Nanobody variants against a bacterial DUF2442 domain-containing protein

The surface that the nanobody covered on this bacterial DUF2442 domain-containing protein paired a patch of aromatic and methionine side chains with a neighbouring acidic loop. All structures and outcomes described here reflect a computational model's reading of that interface, and none was measured in a laboratory.

Target sequence: MFHEIYTVSDFEVVAPYTLRIRFNDDSVKRIDFWPMLRGELYGPLRDLDFFNQVRLDADAGTLVWPNEADFDPATLHDWDSVGEAMIAMANSWPEPHRHNDASTTQTDLHEQNAIY

Starting binder sequence: DVQLVESGGGLVQPGGSLRLSCAASGFALGDYNMGWFRQAPGKEREFIGAIRALTDETYYADSEQGRFTISRDNSKNTLYLQMNSLRPEDTAVYYCAKGRNPLLSITLPRDYDYWGQGTLVTVSS

Computed backbone of the complex, before any changes:
């Protein structure tokens, strides 16, 4: 079965790390991104000020962050069916050391943010 | 030592078919988004289609509706592109590419971190 390419048409920040996203088929998803913010590419997005620099990139048809991280719009669109597997995969990634110069508790920061 | 090697290109008449192969080594092909792109002389690389990690769902550029089929054989660690009803404007170097992260978008070259050297497809009457 062939799938058409989905694109993100709009978004709104509705809570920390949580976006409400509209797609080109008029569907809407509310996604908490925190569980996926692991590994070298997405780990930097754990900084909320950095996360909030998210923009809709018309060329990519999706949400993009300043480090060129994005998320596949089809994965976001199908989040109800694939999201659990993607979160499990992200949890398996090695955690890079992020230089947050004021803190020695980088692991604790993740758990604090995830509990909300 | 991630490598991707395309093969199966050649000269074909309009209306003809070709099947391209992309042999992968250094990673398990099924764990990553895999894409096909093409580049005609003087143009940017153009997205053709992709297969998503884990789900095997396939996605195609609008211009390719119904003519091209992407598949993979994880036991051979090989990606395929079946091209039917070929036209002269399909003439290009065809590349397979490995996605950088299974969560990334699939439609732009920046979403992919390893590329094959390409295989030339020429469609000419």
């Amino acid at each position: 079965m062939f799938h058409e390419i989905y694109t993100v048409s709009d978004f709104e920040v509705v809570a920390p790390y949580t976006l409400r996203i509209r797609f080109n088929d008029d569907s809407v998803k509310r996604i908490d991104f925190w569980p996926m913010l692991r590994g070298e590419l997405y780990g930097p997005l754990r900084d909320l000020d950095f996360f909030n620099q998210v923009r809709l990139d018309a060329d990519a048809g999706t949400l993009v962050w300043p480090n060129e991280a994005d998320f596949d719009p089809a994965t976001l669109h199908d989040w109800d069916s694939v999201g659990e597997a993607m979160i499990a995969m992200a949890n398996s990634w090695p955690e890079p050391h992020r230089h947050n110069d004021a803190s020695t508790t980088q692991t604790d920061l993740h758990e604090q943010n995830a509990i909300y | 030592d991630v490598q991707l090697v395309e093969s199966g290109g050649g000269l074909v008449q309009p209306g003809g078919s070709l099947r391209l192969s992309c042999a992968a080594s250094g990673f398990a092909l099924g764990d990553y988004n895999m894409g096909w792109f093409r580049q005609a002389p003087g143009k940017e690389r153009e997205f053709i289609g992709a297969i998503r990690a884990l789900t095997d769902e396939t996605y195609y550029a609008d211009s390719e509706q119904g003519r091209f089929t992407i598949s993979r054989d994880n036991s051979k660690n090989t990606l395929y592109l079946q091209m039917n009803s070929l036209r002269p404007e399909d003439t290009a170097v065809y590349y397979c590419a490995k996605g950088r992260n299974p969560l990334l978008s699939i439609t732009l070259p920046r979403d992919y971190d390893y590329w094959g050297q390409g295989t030339l497809v020429t469609v000419s009457s």

Residues are numbered sequentially along each chain, without an antibody scheme. Every replacement was made in the binder, and each variant was compared with its parent sequence, the best design up to that point.

The first variant combined Arg52→Phe in CDR2 with Leu104→Ile and Ile106→Leu in CDR3. Arg52 had formed a salt bridge with target Asp72 and a hydrogen bond to Thr75. Leu104 had rested against target Leu41, Ala69 and Asp70, with a backbone hydrogen bond to Tyr42, while Ile106 had grazed Asp72. This variant was predicted to bind far worse. It could not be placed reliably on the target, and no single replacement could be blamed.

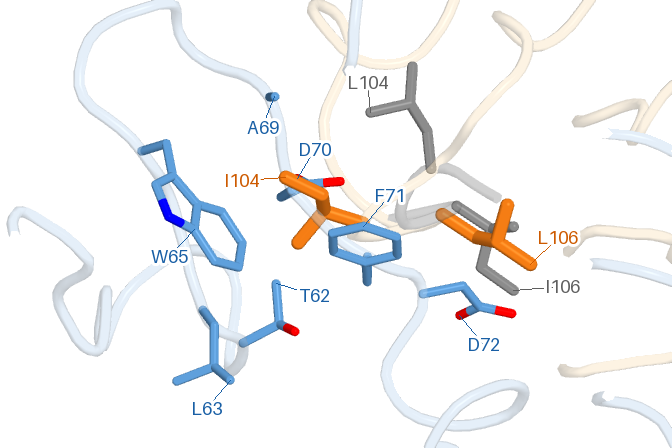
Leu104→Ile and Ile106→Leu are laid onto the parent's pose near target Ala69, Asp70 and Asp72, with old side chains gray, new ones orange and target residues blue. Dashes in these pictures mark polar contacts in a single prediction; the text goes by what most predictions agree on, which may be fewer bonds.

Arg110→His changed a CDR3 residue that had formed salt bridges with target Asp57 and Asp70. The modelled result was a loss of binding. Histidine only brushed target Glu68 and Asp70, probably because it is shorter than arginine and mostly uncharged.

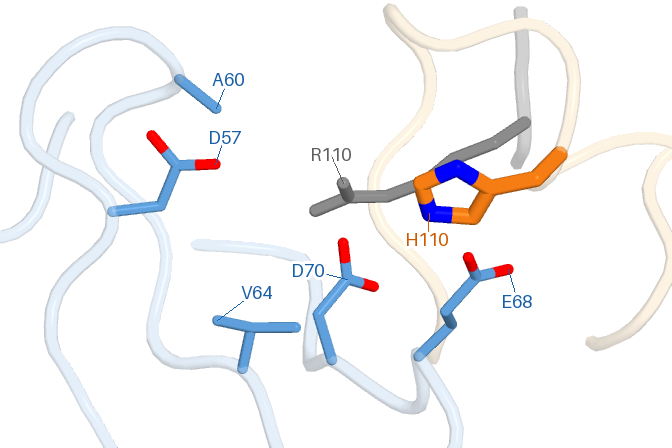
Arg110→His is shown with target Asp57, Glu68 and Asp70.

Glu57→Leu, Asn101→Glu and Leu108→Tyr came together. In CDR2, Glu57 had sat near the like charge of target Asp78. In CDR3, Asn101 had touched target Leu41, Tyr42 and Trp93, and Leu108 had met target Asp59 and Ala60. Taken as a set, the replacements appeared to disfavor binding strongly in the prediction. No dependable pose emerged to reveal the cause.

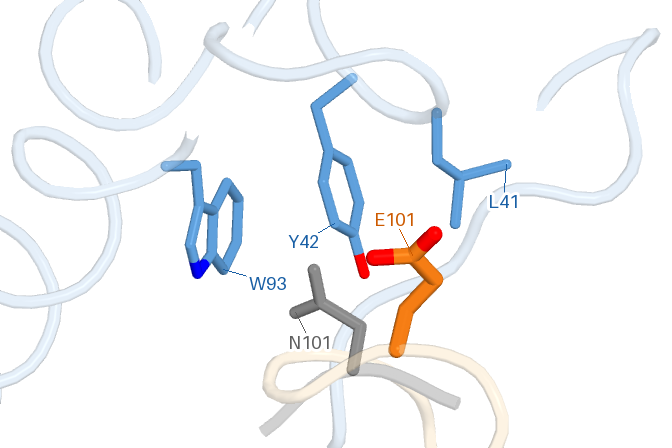
Asn101→Glu is shown with target Leu41, Tyr42 and Trp93.

Asn101→Pro altered only the residue lying against target Leu41, Tyr42 and Trp93. Computationally, this binder compared very unfavorably with the parent sequence. Its placement was uncertain, but a second proline directly before binder Pro102 may have restricted the loop's shape.

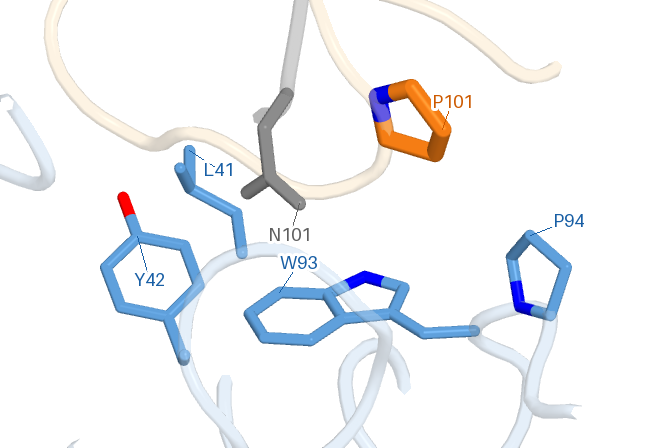
Asn101→Pro appears beside target Leu41, Tyr42, Trp93 and Pro94.

Asn101→Trp put an indole beside the same three target residues. Predicted binding was severely impaired. The model settled on no clear arrangement, and the double ring was perhaps too bulky for the site.

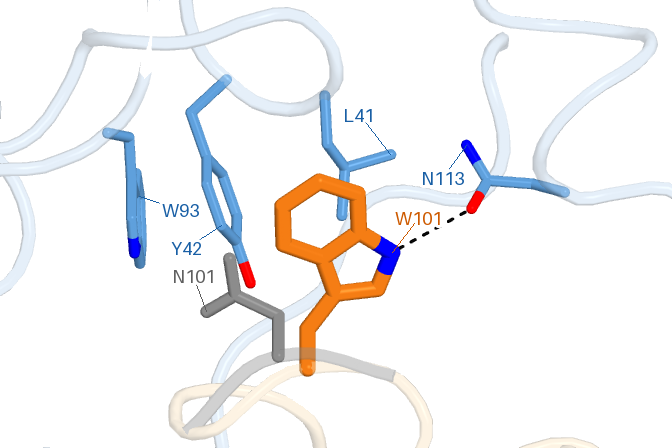
Asn101→Trp is drawn with target Leu41, Tyr42 and Trp93.

Ser105→Arg changed a CDR3 residue that had made a backbone hydrogen bond to target Asp70. Introducing it brought a decline in predicted binding. Arginine might seem suited to an acidic loop, but its size may have outweighed its charge, although there was no trustworthy pose to confirm this.

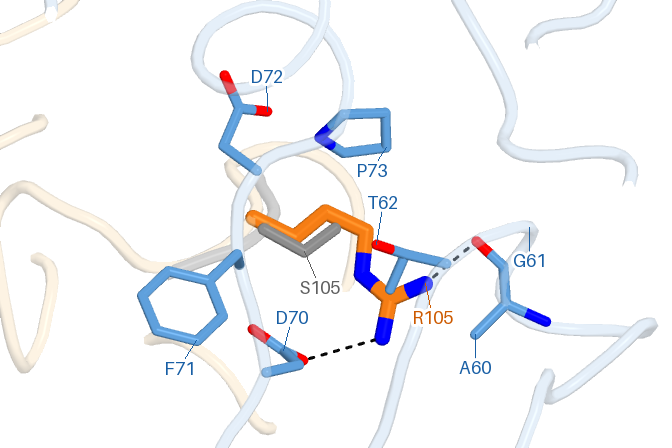
Ser105→Arg is shown near target Thr62, Asp70 and Asp72.

Leu103→Thr, Leu104→Asn and Ser105→Asn spanned the middle of CDR3. Leu103 had nestled among target Met36, Tyr42, Phe71, Met86 and Trp93, bonding backbone to backbone with Asp72. Its two neighbours had made backbone hydrogen bonds to target Tyr42 and Asp70. The variant was expected to bind far worse, and its position on the target was unresolved. Offering polar groups to a hydrophobic patch was a plausible cause, though the three effects could not be separated.

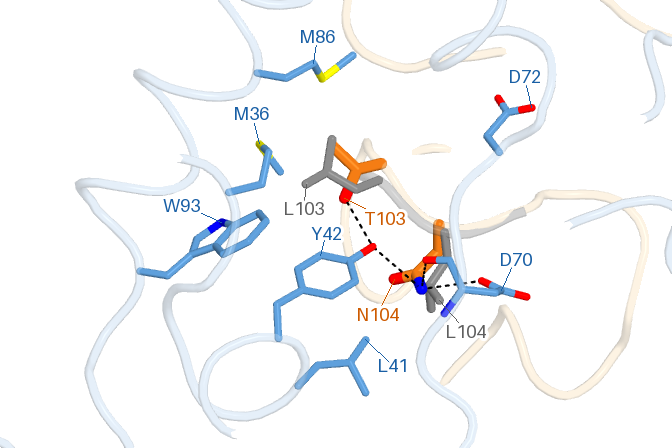
Leu103→Thr and Leu104→Asn appear with target Met36, Leu41, Tyr42 and Met86.

Asn101→His put an imidazole where asparagine had touched target Leu41, Tyr42 and Trp93. The result was a large improvement in modelled binding, and this variant became the parent sequence. Histidine kept the same three partners, but the pose shifted. Binder Tyr59 reached target Ile5, Ile106 gained a backbone hydrogen bond to target Asp72, and Leu108 met target Thr62, while Arg52 lost its bond to target Thr75. A compact polar ring may have fitted in a way that seated the rest of the binder better.

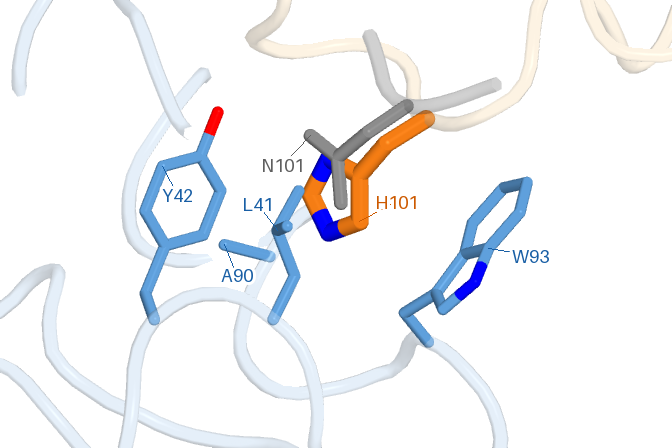
Asn101→His is shown with target Leu41, Tyr42, Ala90 and Trp93.

Arg100→Tyr, Ser105→Asp and Ile106→Tyr followed. Arg100 had skimmed target Leu41, Glu68 and Trp93, while Ser105 and Ile106 had made backbone hydrogen bonds to target Asp70 and Asp72. Together, the replacements appeared to weigh heavily against binding in the model. Tyr100 gained contacts with target Leu41, Trp93 and Pro96, and Asp105 kept its backbone bond, but Tyr106 lost the bond to target Asp72 and Tyr59 left target Ile5. Those losses, or an added carboxylate beside the acidic loop, may have been responsible.

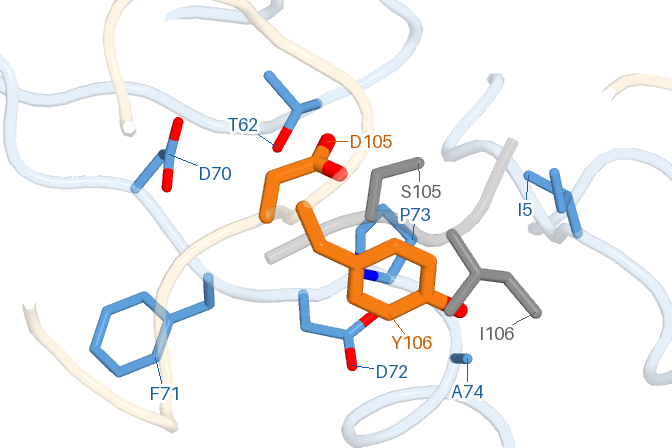
Ser105→Asp and Ile106→Tyr are drawn with target Asp70, Asp72 and Pro73.

Another variant carried Glu57→Asn, Gly99→Leu and Asp111→Asn. In the parent, Glu57 lay against target His3, Gly99 had no consistent target partner, and Asp111 sat close to target Asp70. Computationally, this binder compared favorably with the parent sequence and took its place. Asn57 still touched target His3, Leu99 found no lasting contact, and Asn111 hydrogen-bonded to target Asp70, although Arg110 lost its salt bridge to target Asp57. Relief of repulsion between the two aspartates was a likely contributor, but it was not tested alone.

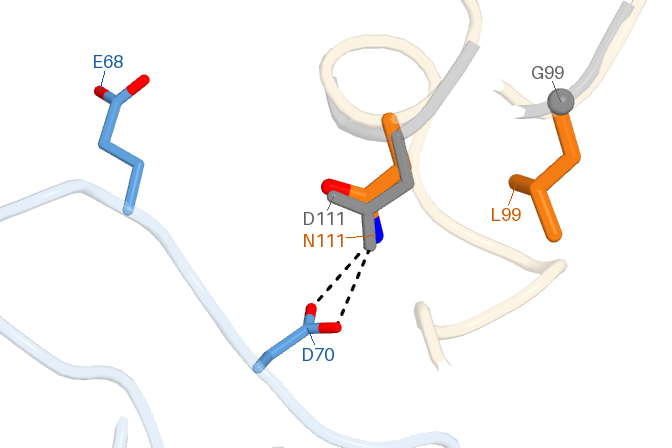
Asp111→Asn and Gly99→Leu are shown with target Glu68 and Asp70.

Arg100→Tyr, Leu103→Val and Ser105→Glu were tried together. Arg100 had grazed target Leu41, Leu103 had sat among target Met36, Tyr42, Phe71 and Met86, and Ser105 had bonded to target Asp70. Predicted binding was greatly impaired. Val103 retained leucine's partners, but Glu105 brought its negative charge near target Asp72, and Ile106 lost its backbone bond to that residue. Repulsion or crowding at binder position 105 was a reasonable suspect, though the smaller valine could also have mattered.

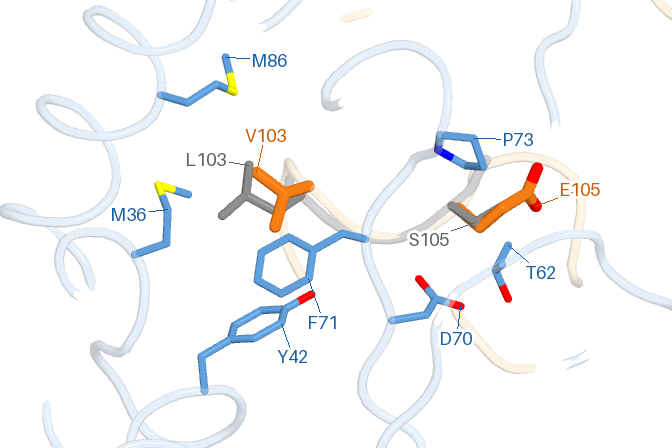
Leu103→Val and Ser105→Glu appear with target Met36, Tyr42, Asp70 and Phe71.

Tyr59→Asn, Arg100→Ser and His101→Thr involved two loops. Tyr59 had leaned on target His3 and Ile5, Arg100 had brushed target Leu41, and His101 had pressed against target Leu41 and Tyr42. Introducing them lowered computed binding. Asn59 and Thr101 made only glancing contacts and Ser100 none that persisted, suggesting that the shorter side chains covered too little surface.

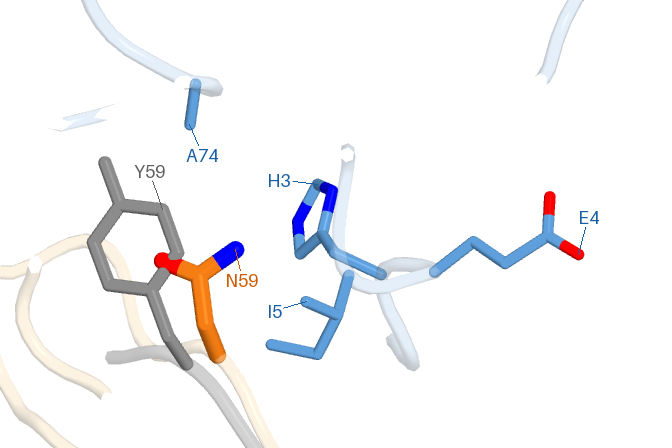
Tyr59→Asn is shown with target His3, Glu4 and Ile5.

Tyr59→Thr, His101→Val and Leu103→Phe changed the same two ring-bearing positions and the leucine in the target's hydrophobic patch. This variant was predicted to bind worse. Val101 added target Trp93 to its contacts and Phe103 added Ala90 and Trp93, but Thr59 scarcely reached target Ile5 and binder Thr107 lost touch with it. Weaker packing there may have offset the gains, although the individual effects remained unknown.

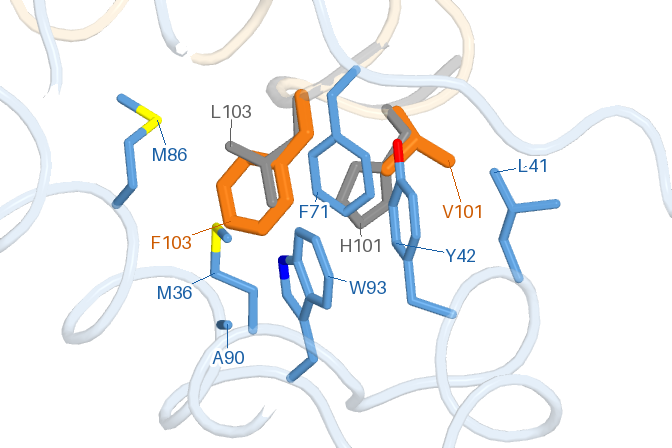
Leu103→Phe and His101→Val are drawn with target Tyr42, Phe71, Ala90 and Trp93.

Asn111→Lys replaced the amide that had hydrogen-bonded to target Asp70. The computed result was a loss of binding. Lysine formed salt bridges with target Glu68 and Asp70 and bonded to the Glu68 backbone, so the contacts did not explain the outcome.

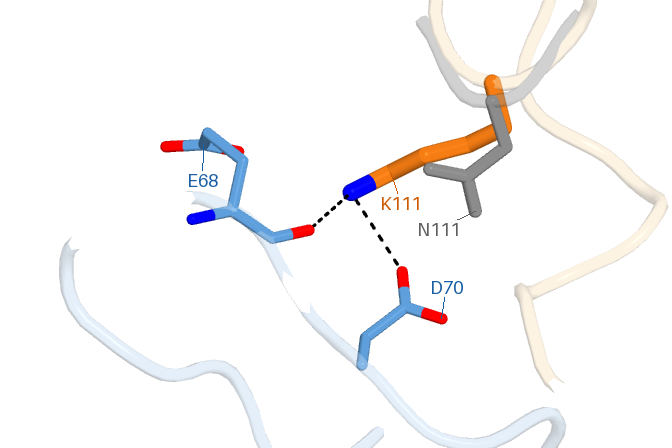
Asn111→Lys is shown with target Glu68 and Asp70.

His101→Tyr exchanged the ring that lay against target Leu41 and Tyr42. Taken on its own, it appeared to disfavor binding in the model. Tyrosine kept target Leu41 but lost Tyr42, consistent with a site that suited a smaller ring.

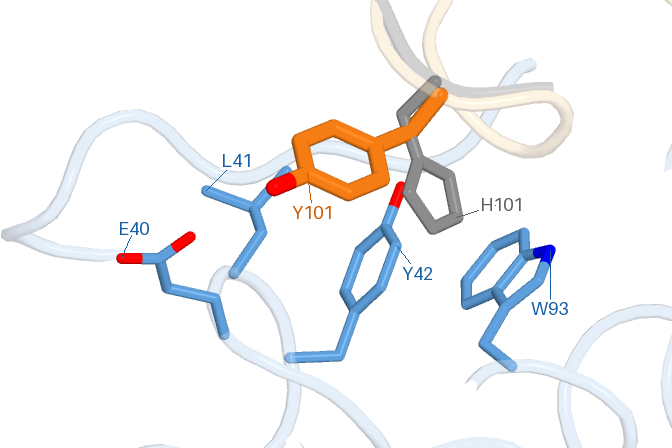
His101→Tyr appears beside target Leu41, Tyr42 and Trp93.

Arg52→Leu changed the CDR2 residue that formed a salt bridge with target Asp72. Computationally, this binder compared favorably with the parent sequence, and the replacement was kept. Leucine had no stable target contact, but Leu54 gained target Val82, Tyr59 gained target Ala74, and Leu104 packed against target Tyr42. Removing the long arginine may have let the surrounding residues settle closer.

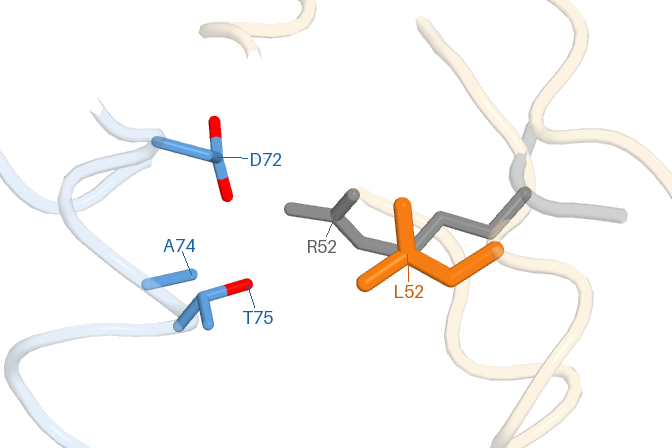
Arg52→Leu is shown with target Asp72, Ala74 and Thr75.

That variant was the best overall. It carried Arg52→Leu, Glu57→Asn, Gly99→Leu, Asn101→His and Asp111→Asn, had a confidently modelled interface, and was predicted to bind far better than the starting design.

Final binder sequence: DVQLVESGGGLVQPGGSLRLSCAASGFALGDYNMGWFRQAPGKEREFIGAILALTDNTYYADSEQGRFTISRDNSKNTLYLQMNSLRPEDTAVYYCAKLRHPLLSITLPRNYDYWGQGTLVTVSS

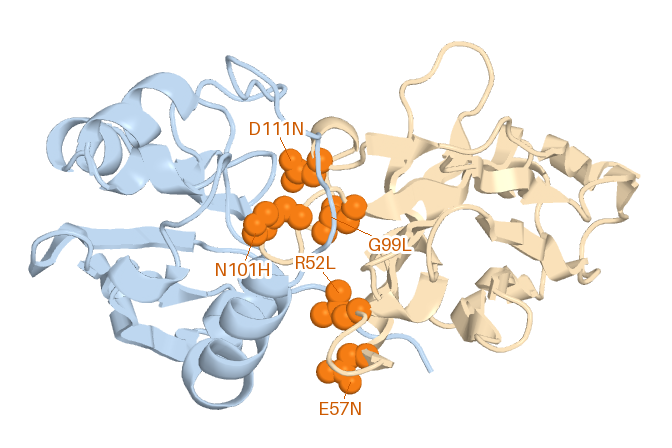
The final complex is shown with the target pale blue, the binder pale orange and the side chains that differ from the start as orange spheres.

Overall, the predictions favored a binder whose CDR3 carried the interface through positions 101 to 106. That meant a compact histidine at 101 against target Tyr42, proline at 102 against target Met89 and Trp93, and leucines at 103 and 104 on the hydrophobic patch. A small serine at 105 and isoleucine at 106 accompanied backbone hydrogen bonds to target Asp70 and Asp72. In CDR2, Leu54 and the aromatic Tyr59 extended the packing, and leucine was preferred to arginine at 52. Near the acidic loop, the best design kept arginine at 110 and a neutral amide at 111.

The predictions argued against proline or larger rings at binder position 101 and arginine at 105. With less certainty, because the replacements came in groups, they also disfavored acids at 105, polar residues at 103 and 104, and short side chains at 59. Salt bridges were an unreliable guide on this acidic surface, since neutral residues at both 52 and 111 were predicted to bind better than the positive ones that formed them.